Engineer: The target is the probable chemoreceptor glutamine deamidase CheD from a Spirochaetota bacterium: MIRVFDATIKQPVVILVPGEYFAAENQVLSTIVGSCFVVCLYDSIKKIGGMGHCLLPVLSSLQMKKEDIFNYNINFMEHIIGQMVKLGADRKNFIVKVFGGTGSSYNQKYTTDFISEYCKNENMSLDAIDIGGNYRRKLYFFCDTGKVHRYLVEANDSVSEFIKMEKEFIDKVLTDKVQYGNVILFE

The starting nanobody, numbered sequentially like the target, is: DVQLVESGGGSVQAGGSLRLSCAASGRTDGILAMAWFRQAPGKEREFVVAIIIGNGATSYADSVKGRFTISVDNAKDTVYLQMNSLKPEDTAVYYCAALVFNPRTGGLSEYWGLGTQVTVSS

Here is the predicted structure of the unmutated complex.
């Protein structure tokens, strides 16, 4: 997690790399996403935001059953929420936005199904889903307002390095599942 | 895009051996993993084995452990399935699958072959 001044929006940002999550007040969180998914959670009453990079796509070619992916994704969501609650957030106020999923349309369907079911079961408002396609997304999440600015970005050295980190994260998750029969979360 | 072609299927008596091949062509430089699945008549497709291309990590279904071995050629675009001590229950169409990452777009895609028939007679 890196704190920088972003020249595009001319503000300080906290950059999340693949696998990271962070909860904040009055900060701008930023990331670049390809095939993974980024979730933005916002408590509209307490003005607390949480972002996580790398909810996993559902992959049928590697014994990663939908249930295993859903369990991983639920656990990742609960880590973000846990940080938000520590700052004083209330789950009943949460608004959810989801981005990413570049590549297979199959990933798009299962991610939509997971997020919709999760939000329904947790009584959270699902405000935006922007997934799929063949492009890279740069996101700015404004934790004071809950707004997300999404840019479709061209390949350049920094974008390509971020996409490489996402590939390495995916490769690690696949290896953990294959070797240990479960996904080993961070730490 | 990636194309997968299976070969090496056929008929064998119980206790025999077969070696399946799956050749990947096209944009194979992004292959993260390859796998074998099988489907017997009237049954759902089931997982057999997977290999992570970058580090060689493998996972086998319990029903084939100790009898089947997956391997990869040096070019990382062909996988083999050595099937030993074959049983009538191993009779199925065997499908190759690949998980491919596109480094330009960051996208993930899954590709499947058309399958090769394996028949084990008692």

All structures and outcomes here come from prediction rather than measurement.

What happens with the binder changes D29N and A33L in CDR1?

Analyst: Predicted binding is greatly reduced, so the start remains the running best. A33 rests against target L62, while D29 has no stable partner. The variant cannot be placed reliably, so contacts do not explain the loss.

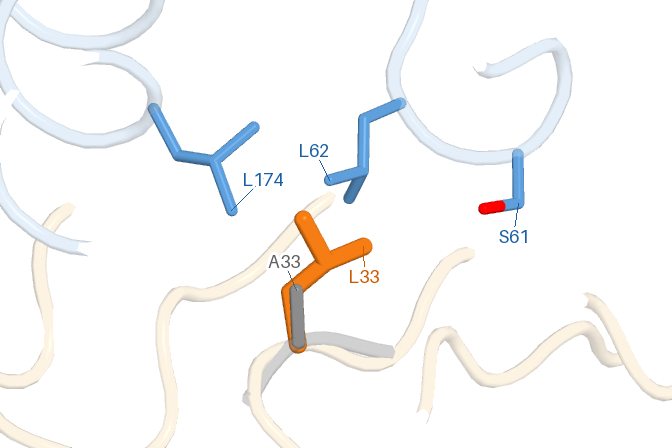
A33L is overlaid on the earlier pose near target S61, L62 and L174, with the old side chain gray, the new one orange and the target blue. In every panel, a dashed line is a polar contact in that particular model; some don't hold up in repeat predictions, and the text doesn't count them.

Engineer: What about I52M in CDR2, with T105Q, L108H and E110L in CDR3?

Analyst: Predicted affinity falls sharply, and the changes are dropped. In the running best, I52 touches target L174 and V178, and T105 touches N134. Binder L108 packs against target S35 and I170, while E110 hydrogen-bonds to S60 and S61. Leucine cannot make glutamate's side-chain bonds, which may matter, but the variant has no dependable pose.

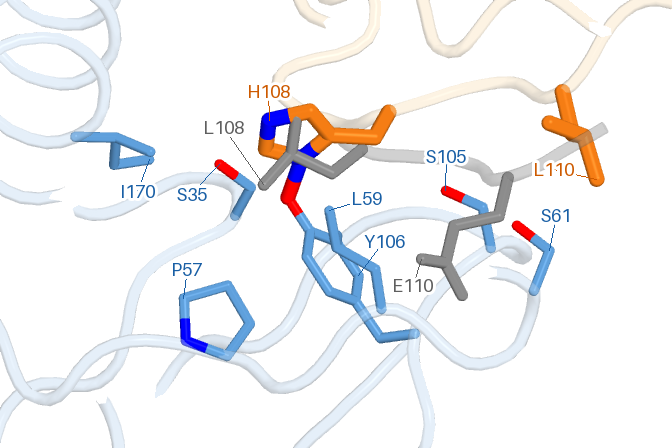
L108H and E110L are shown with target S35, P57, L59, S61 and I170.

Engineer: And F101Y with G107L, both in CDR3?

Analyst: The pair underperforms badly in silico and is discarded. F101 lies against the target helix at I163 and K167, and G107 grazes target S35, T102 and G103. Leucine might crowd those loops, though the new placement is too uncertain to tell.

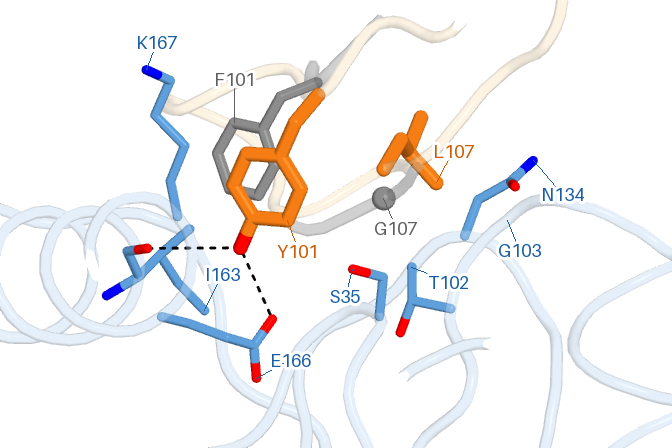
F101Y and G107L are shown with target S35, T102, G103, I163 and K167.

Engineer: How do A33L, I52V and F101Y fare together?

Analyst: Predicted binding is improved, making this the running best. L33 reaches target L174 as well as L62, and V52 keeps its contacts with target L174 and V178. Y101 packs along the helix and hydrogen-bonds to target R136 and E166, as its added hydroxyl allows. No single change can take the credit. The earlier losses may reflect D29N and G107L, or the different combinations.

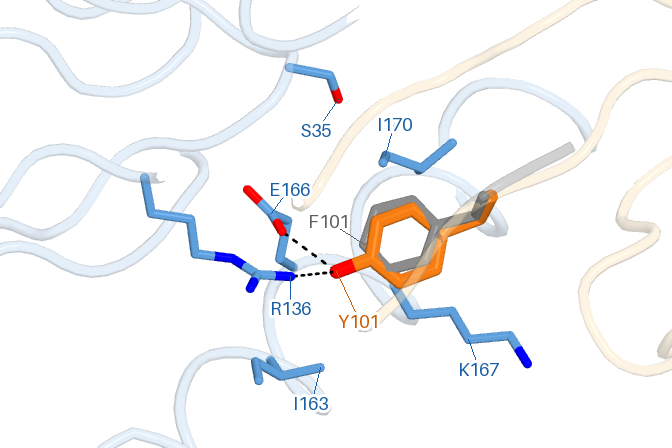
F101Y is shown with target R136, E166, K167 and I170.

Engineer: What do G54S in CDR2 and E110D in CDR3 do?

Analyst: Predicted affinity rises, and both carry forward. S54 hydrogen-bonds to target D171, where glycine had no lasting contact. The shorter D110 bonds to and packs against target S61, replacing glutamate's contacts with S60 and L62. Either polar pairing could account for the gain.

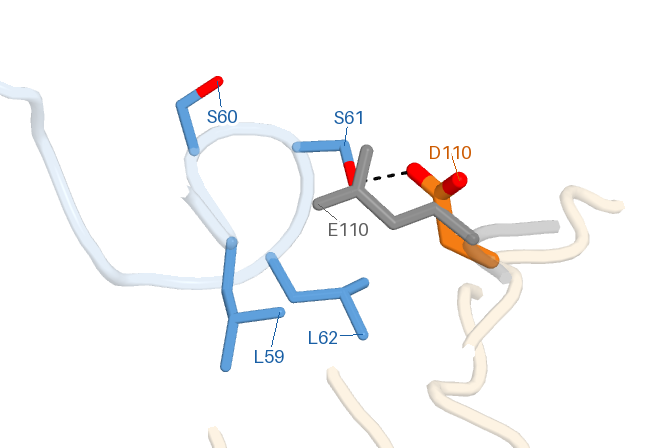
E110D is shown beside target L59, S60, S61 and L62.

Engineer: How about S59T in CDR2 and L99P in CDR3?

Analyst: Predicted binding is much reduced, so neither stays. L99 sits among target L59, L62 and L174, whereas proline reaches only L62. Binder T59 also loses serine's contact with target V178. Thinning the hydrophobic cluster is a plausible cause, and proline may also constrain the backbone.

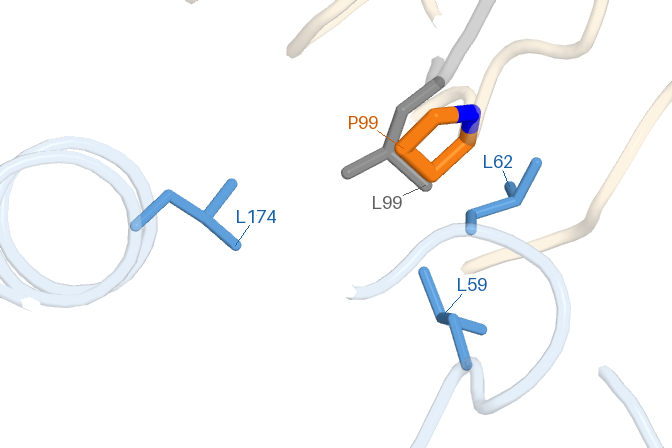
L99P is shown with target L59, L62 and L174.

Engineer: What follows from P103L and S109H in CDR3?

Analyst: This step outperforms the running best in silico and replaces it. Binder position 103 trades a backbone hydrogen bond to target R136 for packing against K167. H109 meets target G103, where serine had no regular partner. The added packing may outweigh the lost bonds, which include the one from Y101 to target R136.

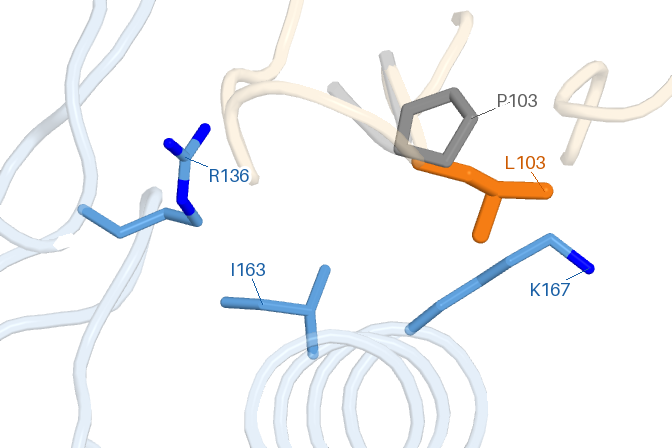
P103L is shown with target R136, I163 and K167.

Engineer: And T105N with G106L in the same loop?

Analyst: Predicted affinity falls steeply, and the running best stands. N105 adds a hydrogen bond to target N134. L106 keeps glycine's backbone bonding to target S35 and adds packing against G34, R136 and I163. However, binder Y101 loses its bond to target I163, and L103 leaves K167. The extra bulk may displace neighbouring residues from the helix.

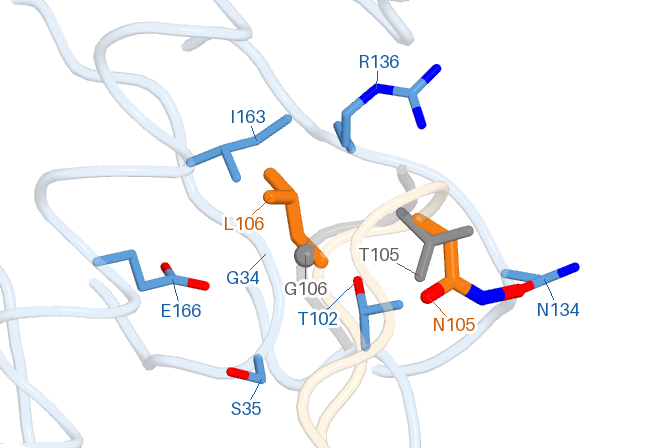
G106L and T105N are shown with target G34, S35, N134, R136 and I163.

Engineer: What if CDR3 takes Y101D, R104Y, T105K and L108Q?

Analyst: It underperforms by a wide margin in silico and is set aside. Y101 normally covers target I163, E166, K167 and I170, and L108 meets S35, P57 and L59. Binder R104 and T105 contact target R136 and N134. With no trustworthy new pose, I can only infer that losing nonpolar surface, or putting an acid near target E166, is costly.

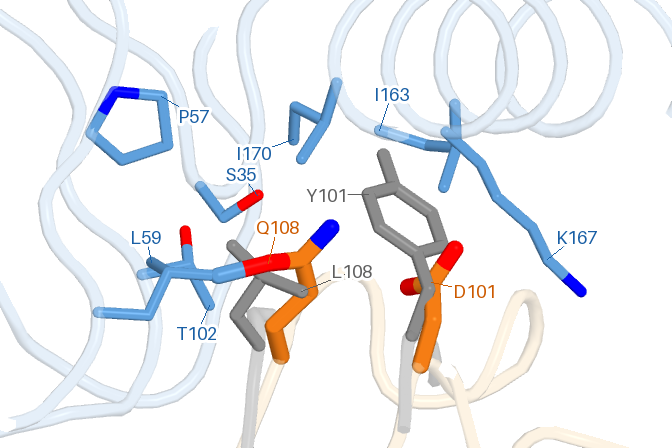
L108Q and Y101D are shown with target P57, L59, I163, K167 and I170.

Engineer: How does the loop take L103K and L108F?

Analyst: Predicted binding is strongly reduced, so both leucines remain. Lysine would bring positive charge to where L103 touches target K167, and phenylalanine might be too large for L108's place beside target P57 and L59. Both ideas are tentative because the variant's position is unresolved.

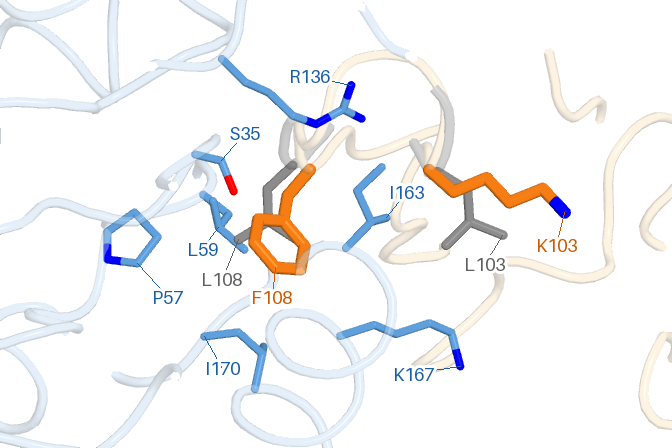
L108F and L103K are shown with target S35, P57, L59 and K167.

Engineer: What about L32M in CDR1, with A50D, G56S and A57R in CDR2?

Analyst: Predicted affinity rises, and all four join the running best. Flexible M32 keeps leucine's contacts with target K167, D171 and L174 and adds I170. Where A57 touched target Q179, arginine packs against T175 and forms a salt bridge with D176, despite lying near the target's positive K65. D50 only brushes target M64, and S56 has no steady partner. The whole pose shifts, so the gain cannot be assigned to one change.

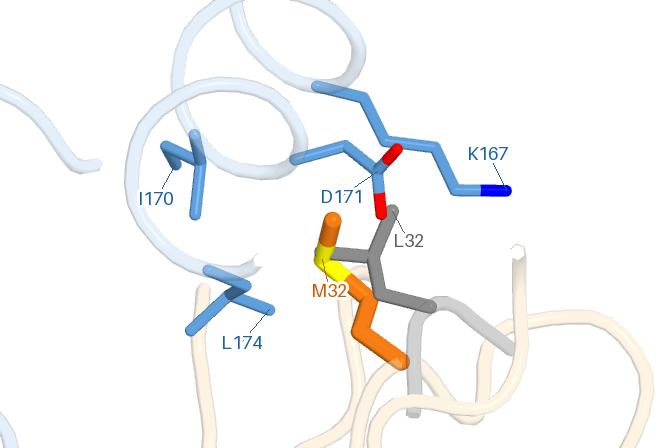
L32M is shown with target K167, I170, D171 and L174.

Engineer: And D50S in CDR2 with H109F in CDR3?

Analyst: Predicted binding is reduced, and neither is kept. F109 touches target G103 just as histidine does. S50 loses the faint contact with target M64, and binder F47 and S59 also leave that methionine, which may explain the decline.

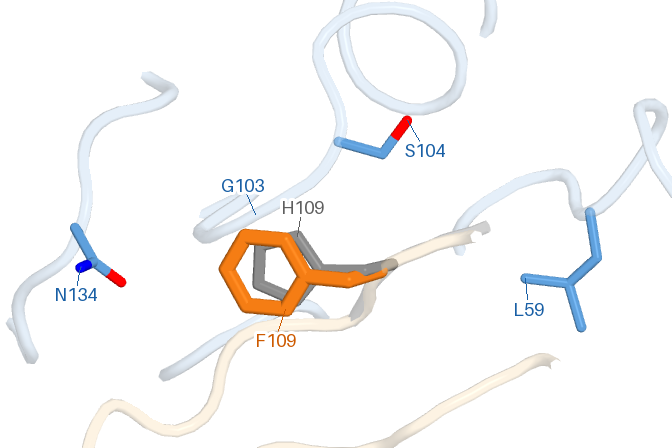
H109F is shown with target L59, G103, S104 and N134.

Engineer: What comes of S54K in CDR2, plus A97T, T105D and H109L in CDR3?

Analyst: The set underperforms in silico and is not adopted. K54 touches target D171 but lacks serine's hydrogen bond, and no salt bridge appears. T97 packs against target S61, L109 reaches target G103 and S104, and D105 stays peripheral. That packing may not offset the missing bond and the contacts lost by binder M32 and R57.

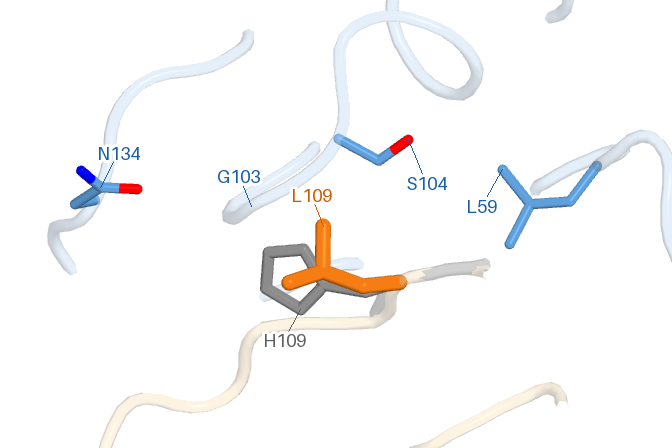
H109L is shown with target L59, G103, S104 and N134.

Engineer: How about S59D in CDR2, with L103A and G106L in CDR3?

Analyst: There is a large fall in predicted affinity, so the running best holds. Binder D59 exchanges packing against target M64 for a salt bridge with K65. Meanwhile, A103 gives up leucine's contacts with target K164 and K167, and L106 meets N134 and R136 but loses the backbone bonding to S35. Both steps containing G106L fare poorly, suggesting that glycine suits this spot, though neither isolates it.

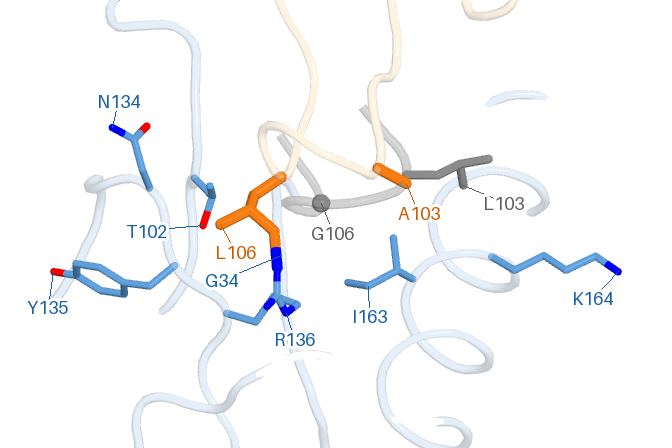
G106L and L103A are shown with target N134, R136, I163 and K164.

Engineer: What happens with L33I, D50N, R57F and L108W, across all three CDRs?

Analyst: Predicted binding is severely reduced, and the changes are rejected. Binder L33 and D50 make only light contact in the running best. Phenylalanine cannot keep R57's salt bridge to target D176, and tryptophan may overfill L108's site beside target P57 and L59. No credible pose is available to confirm either explanation.

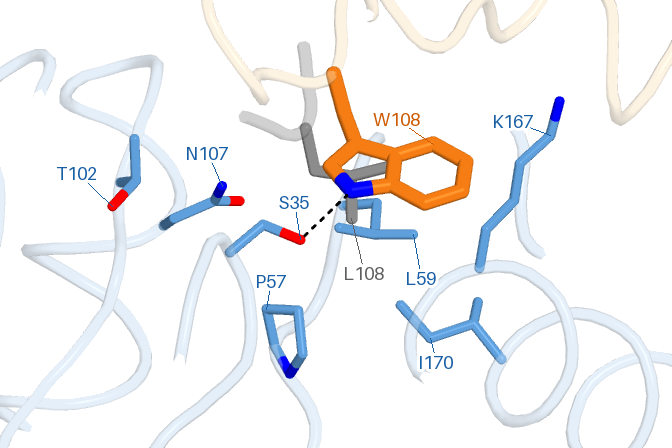
L108W is shown with target S35, P57, L59 and T102.

Engineer: And S54T in CDR2 with L99M in CDR3?

Analyst: Predicted affinity falls, leaving the running best in place. T54 still hydrogen-bonds to target D171, and M99 still meets target L59, L62 and L174, so local contacts do not explain it. Elsewhere, binder F37 loses target Q63, and F47 and S59 lose M64, perhaps through a subtle change in seating.

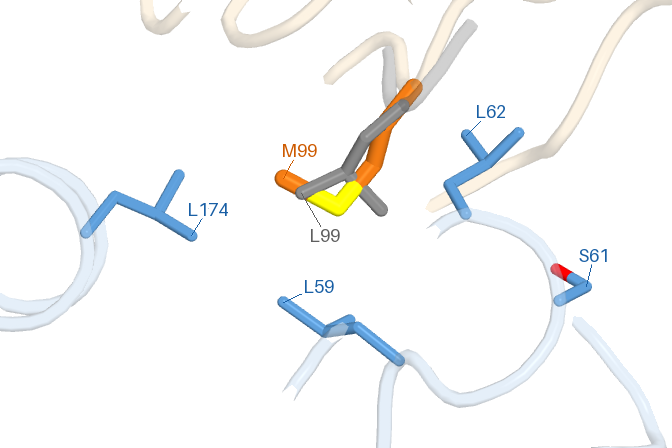
L99M is shown with target L59, S61, L62 and L174.

Engineer: Which design is best overall?

Analyst: The one carrying L32M, A33L, A50D, I52V, G54S, G56S, A57R, F101Y, P103L, S109H and E110D. It far outperforms the start in silico, with a confidently predicted interface. Its sequence is: DVQLVESGGGSVQAGGSLRLSCAASGRTDGIMLMAWFRQAPGKEREFVVDIVISNSRTSYADSVKGRFTISVDNAKDTVYLQMNSLKPEDTAVYYCAALVYNLRTGGLHDYWGLGTQVTVSS

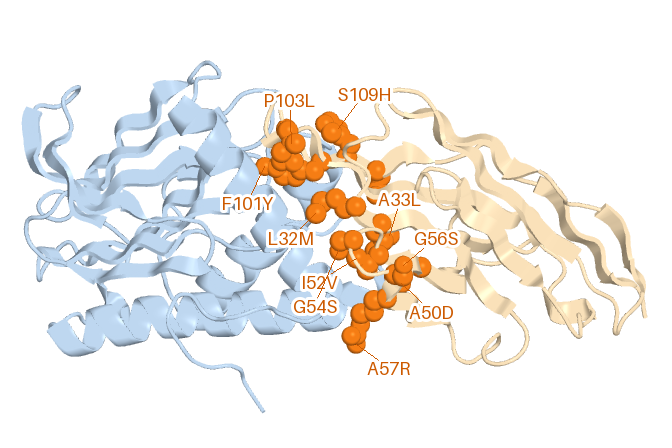
The final complex shows the target in pale blue and the binder in pale orange, with side chains that differ from the start as orange spheres.

Engineer: What does this target want from a binder?

Analyst: The predictions favor closely fitted hydrophobic side chains: binder L99 among target L59, L62 and L174, and L108 beside target P57 and L59, with its backbone bonded to T102 and S104. Along the target helix, they favor packing by binder M32, V52 and L103, plus a tyrosine at 101 that both packs and hydrogen-bonds. Framework F37 and F47 cover target S61, Q63 and M64.

The favored polar partners are a small hydroxyl at binder 54 for target D171, arginine at 57 for D176, and a short acid at 110 for S60 and S61. Glycine at binder 106 bonds through its backbone to target S35.

The predictions disfavor designs with leucine at 106 or 107, proline or methionine at 99, aspartate at 101, alanine or lysine at 103, or polar or aromatic replacements at 108. Every step combines changes, so these preferences at single positions remain inferences.